Nanobody edits against the molybdopterin synthase sulfur carrier subunit

An arginine projected from a β-strand at the binding site, beside a largely hydrophobic stretch of sheet and the C-terminal tail. The target was the molybdopterin synthase sulfur carrier subunit from the Terrabacteria group, and the binder was a 115-residue nanobody. All structures and outcomes described here were computed from predicted complexes and their interfaces, and none was measured.

Target sequence: MSQVTVLLRGAYRDFAGRSRMSVDAATVGEALERAIEACPALRERVRDEHGRLREHLNVFANDEDIRRLDGERTALNEGDIVHLIPAISGG

Starting nanobody: QLQLVESGGGLVQAGGSMRLSCAASRNSNLLYRGWHRQAPGKQRELVAKILLGQTDYADSVKGRFTISRDNTKNTVYLQMNSLKVEDTAVYYCAADDDDDEWAYWGQGTQVTVSS

Computed backbone of the complex, before any changes:
Amino acid sequence: MSQVTVLLRGAYRDFAGRSRMSVDAATVGEALERAIEACPALRERVRDEHGRLREHLNVFANDEDIRRLDGERTALNEGDIVHLIPAISGG
Amino acid sequence: QLQLVESGGGLVQAGGSMRLSCAASRNSNLLYRGWHRQAPGKQRELVAKILLGQTDYADSVKGRFTISRDNTKNTVYLQMNSLKVEDTAVYYCAADDDDDEWAYWGQGTQVTVSS
């Protein structure tokens, strides 16, 4: 378990009512679950009906897109930052 | 903090092309980057924005302008083709962690399209 920061941007910040939270998690998936537990309104915005991450949500571990790492299984270290970055709003 | 510097502006004939560049003083890969423009007597308007390879454009420039990013150089480009006199404006690059509130701005570069 590592203490990490979840940074919420744009609409995710609005749904959660805050821009960040500190959670204990060993993986990105666990960090997301801790964030959803703290702010249940996030669940439907972060996950689809099959429990998978929404296609229009960008999740980064520090500077790296988790899709280029191990996805939600990506390991986290103490002080890591997990970014929830909304996709660009289309017209 | 984060500093943005535009380059590449100037005079071009209608129908011509021009590429603008916007260098960032440090890593901006997780920020929205955008180009705005302000024509004389008009309000500043968003022209194009990019985040992580996803792009969006003002209707007036769709099909003519292309925004792109080189993450290794912390630089964003605006390729402007088929330029029209109404594209004449000061072009500003901007960055922020939101796509409707732009906290960081460049100084601007003039683009003048002559007929």

Residues were numbered sequentially along each chain, without an antibody scheme. At the start, binder L30 in CDR1 lay against target F60, H83 and I85, while binder L51 and L52 in CDR2 covered target N58, F60, I85 and I88. In CDR3, binder D98 formed a salt bridge with target R13. Every edit was made in the binder, and each mutant was compared with the current lead, initially the starting design.

The L30K/L31Y mutant ranked lower than the starting design. Besides its side-chain packing, binder L30 had made a backbone hydrogen bond to target R9, which L31 only grazed. The mutant could not be placed reliably on the target. A charged lysine may have suited the hydrophobic patch poorly, but its effect could not be separated from that of the tyrosine.

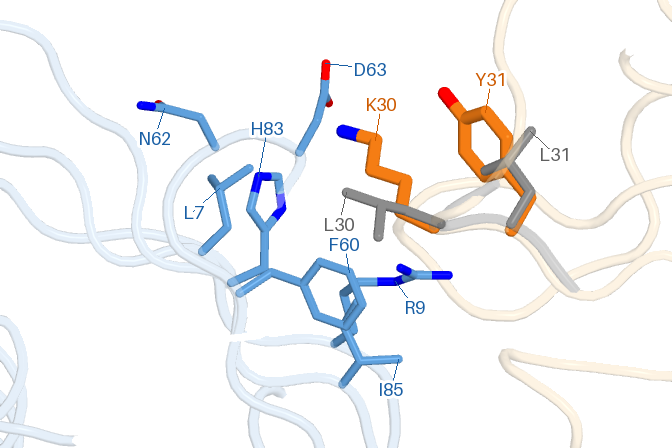
L30K/L31Y overlaid on the earlier pose, with old side chains in gray, new ones in orange and target L7, R9, F60, N62, D63, H83 and I85 in blue. Each close-up shows one of several predicted models, with close polar atoms joined by dashes; the description keeps to bonds found in a majority of the models.

D97T, in CDR3, was predicted to destabilize the complex. The aspartate had made a backbone hydrogen bond to target R9, and with threonine no dependable binding mode emerged. Losing a negative charge near the arginine may have mattered, or the β-branched side chain may have altered the loop.

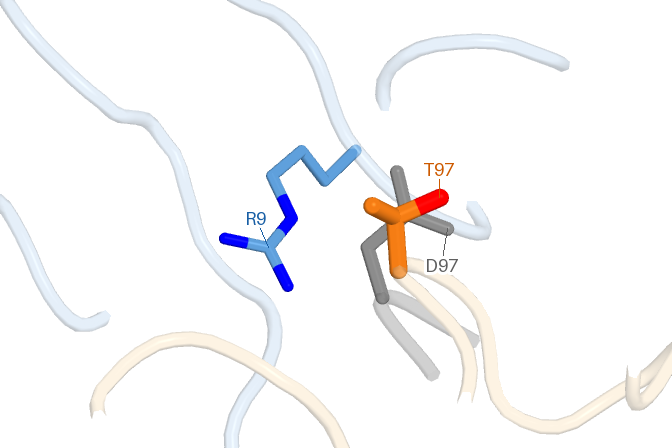
D97T beside target R9.

The CDR2 edit L51I was predicted to be damaging. Leucine had rested on target I85 and I88, whereas the mutant's position on the target was uncertain. Since isoleucine has the same size and similar hydrophobicity but branches closer to the backbone, shape was the likely cause.

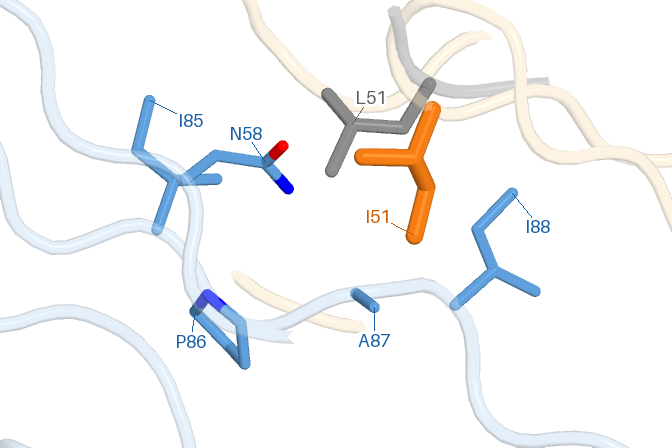
L51I overlaid on the earlier pose, with target N58, I85, P86, A87 and I88.

L30N ranked lower, so the starting design remained the current lead. A polar amide replaced the leucine that had covered target F60, H83 and I85, and the complex was no longer modelled with confidence. This single edit suggested that binder position 30 needed a substantial nonpolar surface.

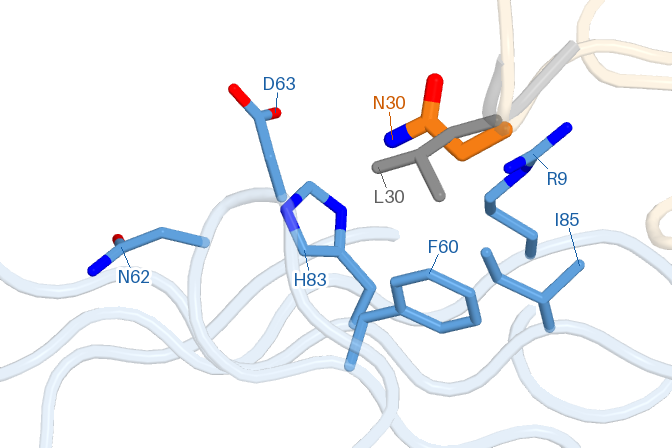
L30N overlaid on the earlier pose, with target R9, F60, N62, D63, H83 and I85.

N29R/Q54L ranked far higher and became the current lead. In CDR1, N29 had lacked a steady partner, while R29 formed a salt bridge with target D63. In CDR2, Q54 had touched target A87, while L54 nestled against target N58, F60, I85 and I88, a mostly nonpolar surface well suited to leucine. The nanobody also shifted: its L51 gained target R9, its L52 gained target H83, and its L30 left target F60 and H83. This mutant alone could not apportion the gain between the two edits.

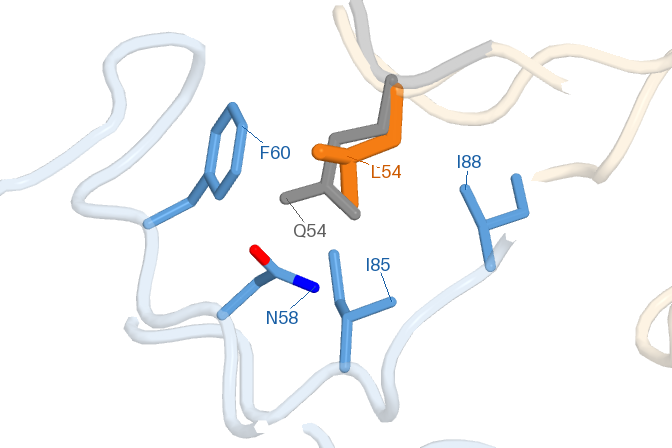
Q54L with target N58, F60, I85 and I88, the old binder overlaid on the new pose.

S28A/L51I was predicted to destabilize the complex and was dropped. Neither serine nor alanine at CDR1 position 28 engaged the target steadily. Binder I51 kept target I85 but exchanged R9 for I88. Binder R29 lost its salt bridge and approached the like-charged target R20, and binder L30 lost its hydrogen bond to target R9. New packing of binder L31 on target R9 and binder L52 on target I85 apparently did not compensate. The earlier L51I result made isoleucine the likelier cause, although S28A was not tested alone.

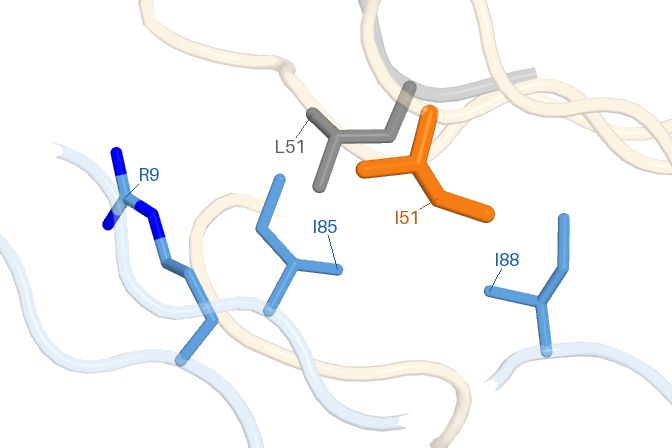
L51I with target R9, I85 and I88.

L30W was predicted to be tolerated, with no clear gain, and leucine was retained. In the current lead, binder L30 lay against target L7 and I81. Tryptophan kept the backbone hydrogen bond to target R9 and spread over N62, D63, I81 and H83, while binder L52 also reached target D63. The position therefore seemed to have room for a large aromatic group without benefiting from it.

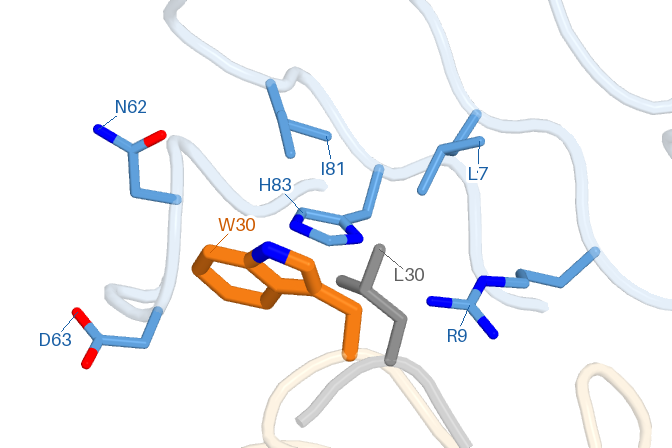
L30W with target L7, R9, N62, D63, I81 and H83.

D56W, in CDR2, was predicted to stabilize the complex and was carried forward. Aspartate had contacted I88 and S89 in the target's tail, and tryptophan extended that coverage to G90. Binder K49 also came to rest against target S89 and hydrogen-bonded to its backbone. The broad indole ring plausibly offered the tail a better surface than a small carboxylate, and removing the negative charge may have freed the lysine.

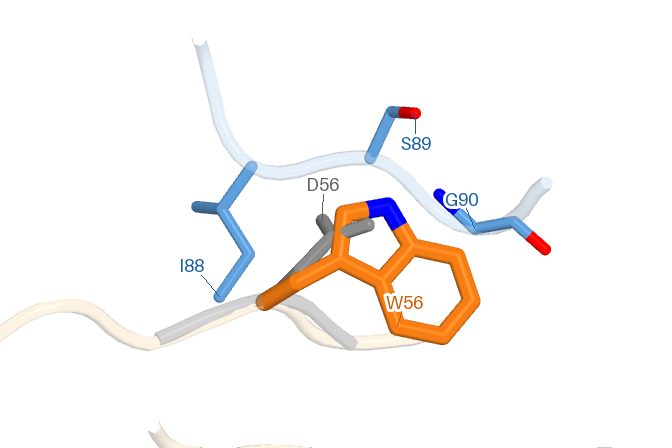
D56W with target I88, S89 and G90.

D97E ranked level with the current lead and was not adopted. Binder D97 only brushed target R9 in this lead, whereas E97 made a backbone hydrogen bond to it. Binder D98 gained a hydrogen bond to the backbone of target G10, and binder K49 lost its packing against target S89. Together with D97T, this was consistent with a preference for an acidic residue or one without β-branching, although the two were tested in different leads.

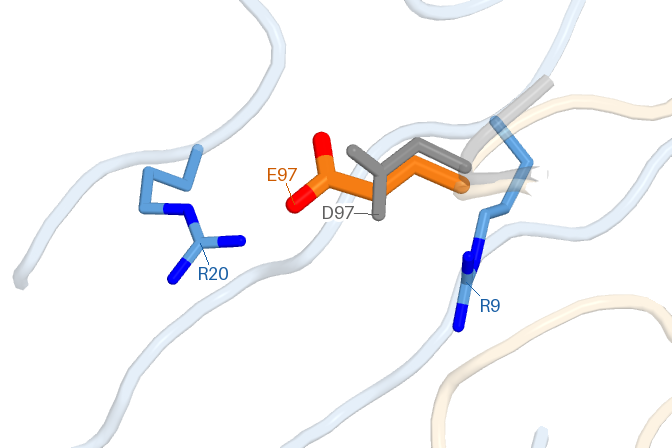
D97E with target R9 and R20.

The CDR3 edit D99H left the ranking essentially unchanged and was set aside. Aspartate had made glancing contact with target S89, and histidine made equally faint contact with R13 on the target's helix. The position appeared too peripheral for its charge to matter much.

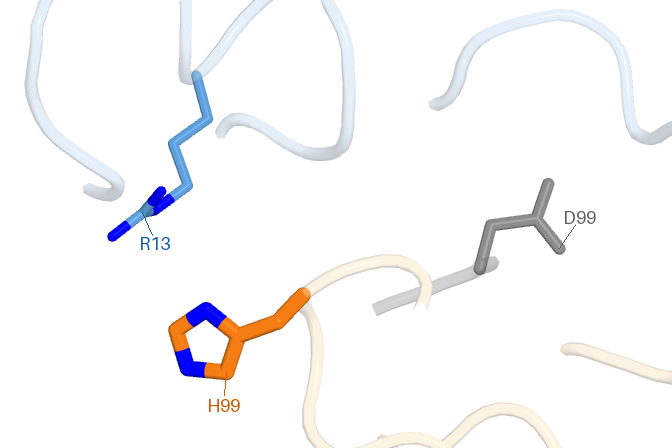
D99H with target R13, the old binder overlaid on the new pose.

R29N/D96G was predicted to be tolerated but did not displace the current lead. Restoring asparagine removed the salt bridge to target D63. CDR3 position 96 had no steady contact before or after, and binder D98 gained a hydrogen bond to the backbone of target G10. Unless the glycine offset a loss, the salt bridge was dispensable, which pointed indirectly to Q54L as the main source of the earlier large gain.

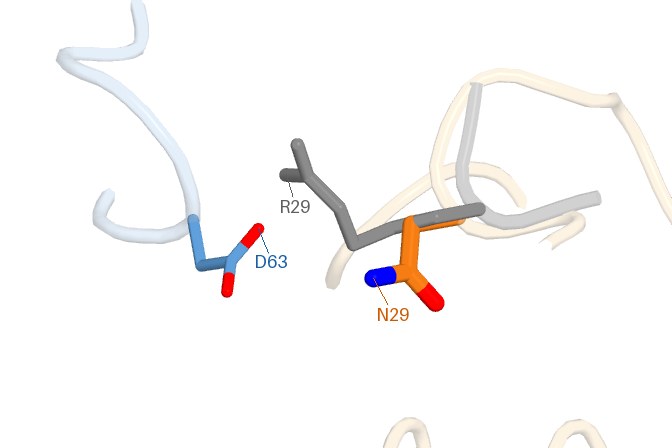
R29N beside target D63.

L54F/D99G ranked far lower than the current lead. Binder L54 had fitted among target N58, F60, I85 and I88, D99 had scarcely reached target S89, and the mutant gave no trustworthy pose. A rigid phenyl ring may have been too bulky for the leucine's site. The tolerance of D99H favored this reading, although a glycine could have loosened CDR3 in a way that histidine did not.

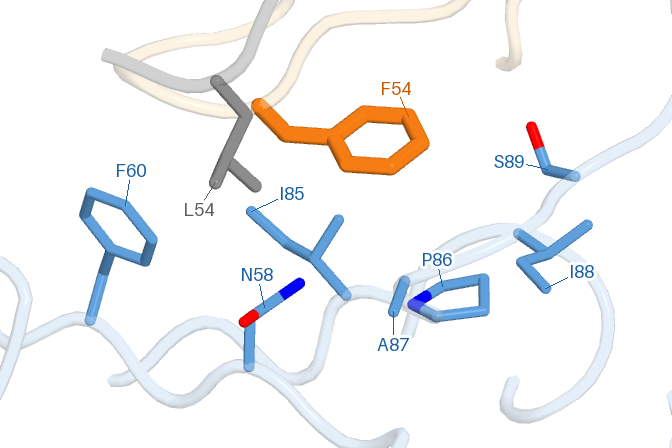
L54F with target N58, F60 and I85 through S89.

T55S was predicted to be neutral, and threonine stayed. Both residues only skimmed target I88. Although this CDR2 position lay between the well-packed L54 and W56 of the binder, its methyl group seemed to contribute little.

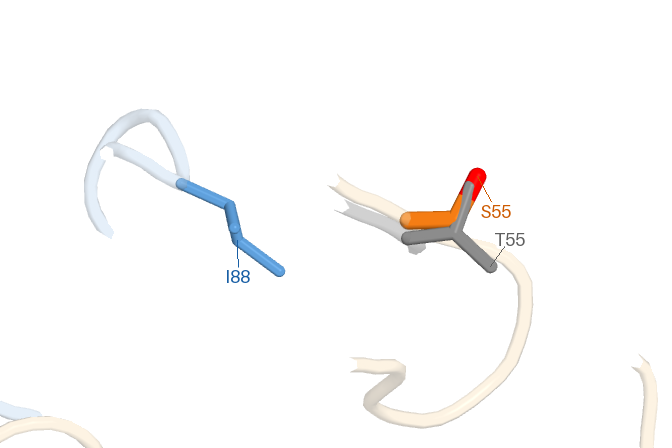
T55S beside target I88.

The R29H/W56L mutant was predicted to be damaging and was not kept. Histidine reduced the salt bridge with target D63 to a marginal contact. Leucine still lay against target I88, S89 and G90, though binder K49 lost its packing against S89. Both the salt bridge and that packing had disappeared in earlier mutants without penalty, so the smaller surface of leucine relative to tryptophan was a plausible cause. Neither edit was tested alone.

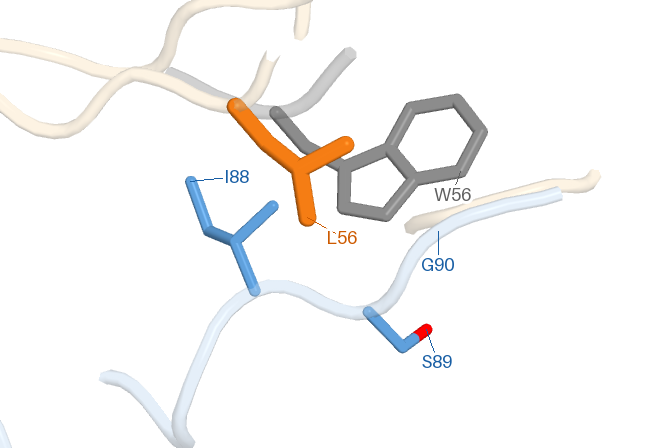
W56L with target I88, S89 and G90.

G53S, in CDR2, was predicted to be advantageous, and the mutant became the current lead. Glycine and serine each made only slight contact with target F60, so the contacts did not explain the gain. Serine allows fewer backbone conformations and may have steadied the turn between binder L52 and L54.

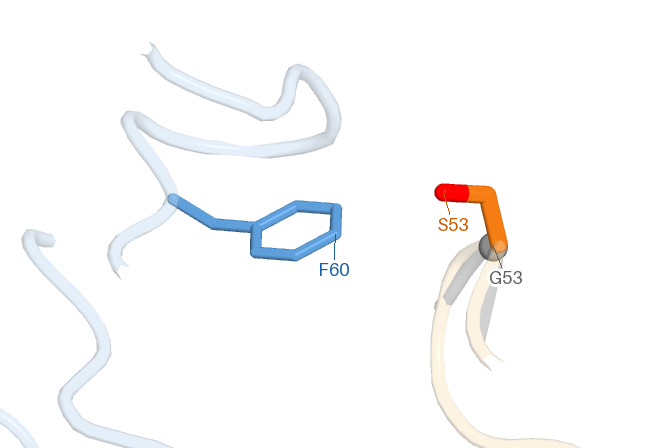
G53S beside target F60.

D99N ranked about the same as the current lead and was not carried forward. The residue traded a faint contact with target S89 for one with R13. Around it, binder D96 and D100 formed salt bridges with target R9, and D100 hydrogen-bonded to the backbone of target G10, while binder D98 lost its salt bridge with target R13. The acidic CDR3 thus seemed able to pair with either arginine to similar effect.

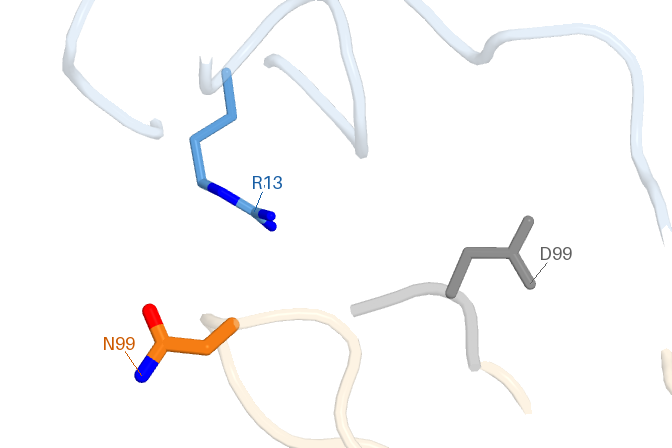
D99N with target R13, the old binder overlaid on the new pose.

The best design overall carried N29R/G53S/Q54L/D56W. It ranked far higher than the starting nanobody, and its interface was predicted with confidence.

Final nanobody: QLQLVESGGGLVQAGGSMRLSCAASRNSRLLYRGWHRQAPGKQRELVAKILLSLTWYADSVKGRFTISRDNTKNTVYLQMNSLKVEDTAVYYCAADDDDDEWAYWGQGTQVTVSS

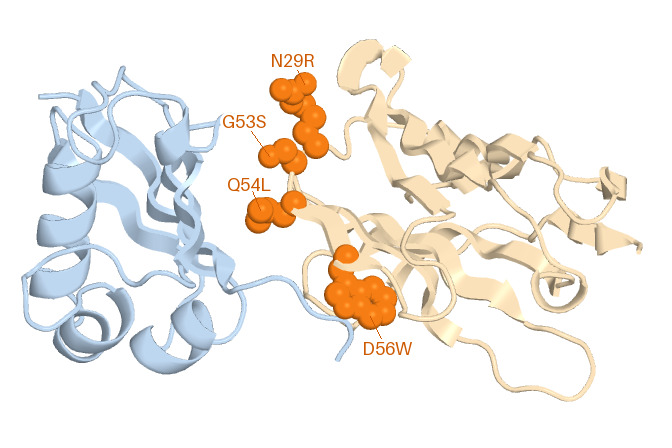
The whole final complex, with the target in pale blue, the binder in pale orange and the side chains changed by N29R/G53S/Q54L/D56W as orange spheres.

The predictions favored a binder whose CDR2 laid hydrophobic side chains across the target's sheet and tail. Binder L54 sat among target N58, F60, I85 and I88, supported by binder L51 on target R9 and I85 and binder L52 on target F60 and H83. Tryptophan was the best residue tried at binder position 56, where it covered target I88 through G90 while binder K49 bonded to the tail's backbone. Serine was preferred to glycine at binder position 53.

Around this core, the predictions favored leucine or tryptophan at binder position 30 and aspartate or glutamate at 97, both positions making backbone hydrogen bonds to target R9. The salt bridges from binder R29 to target D63 and from binder D98 to target R13 appeared replaceable, and binder positions 55 and 99 accepted the single edits tried. The binder changes to avoid were a small polar residue at 30, β-branched residues at 51 and 97 and, on the weaker evidence of paired edits, lysine at 30, phenylalanine at 54 and leucine in place of tryptophan at 56.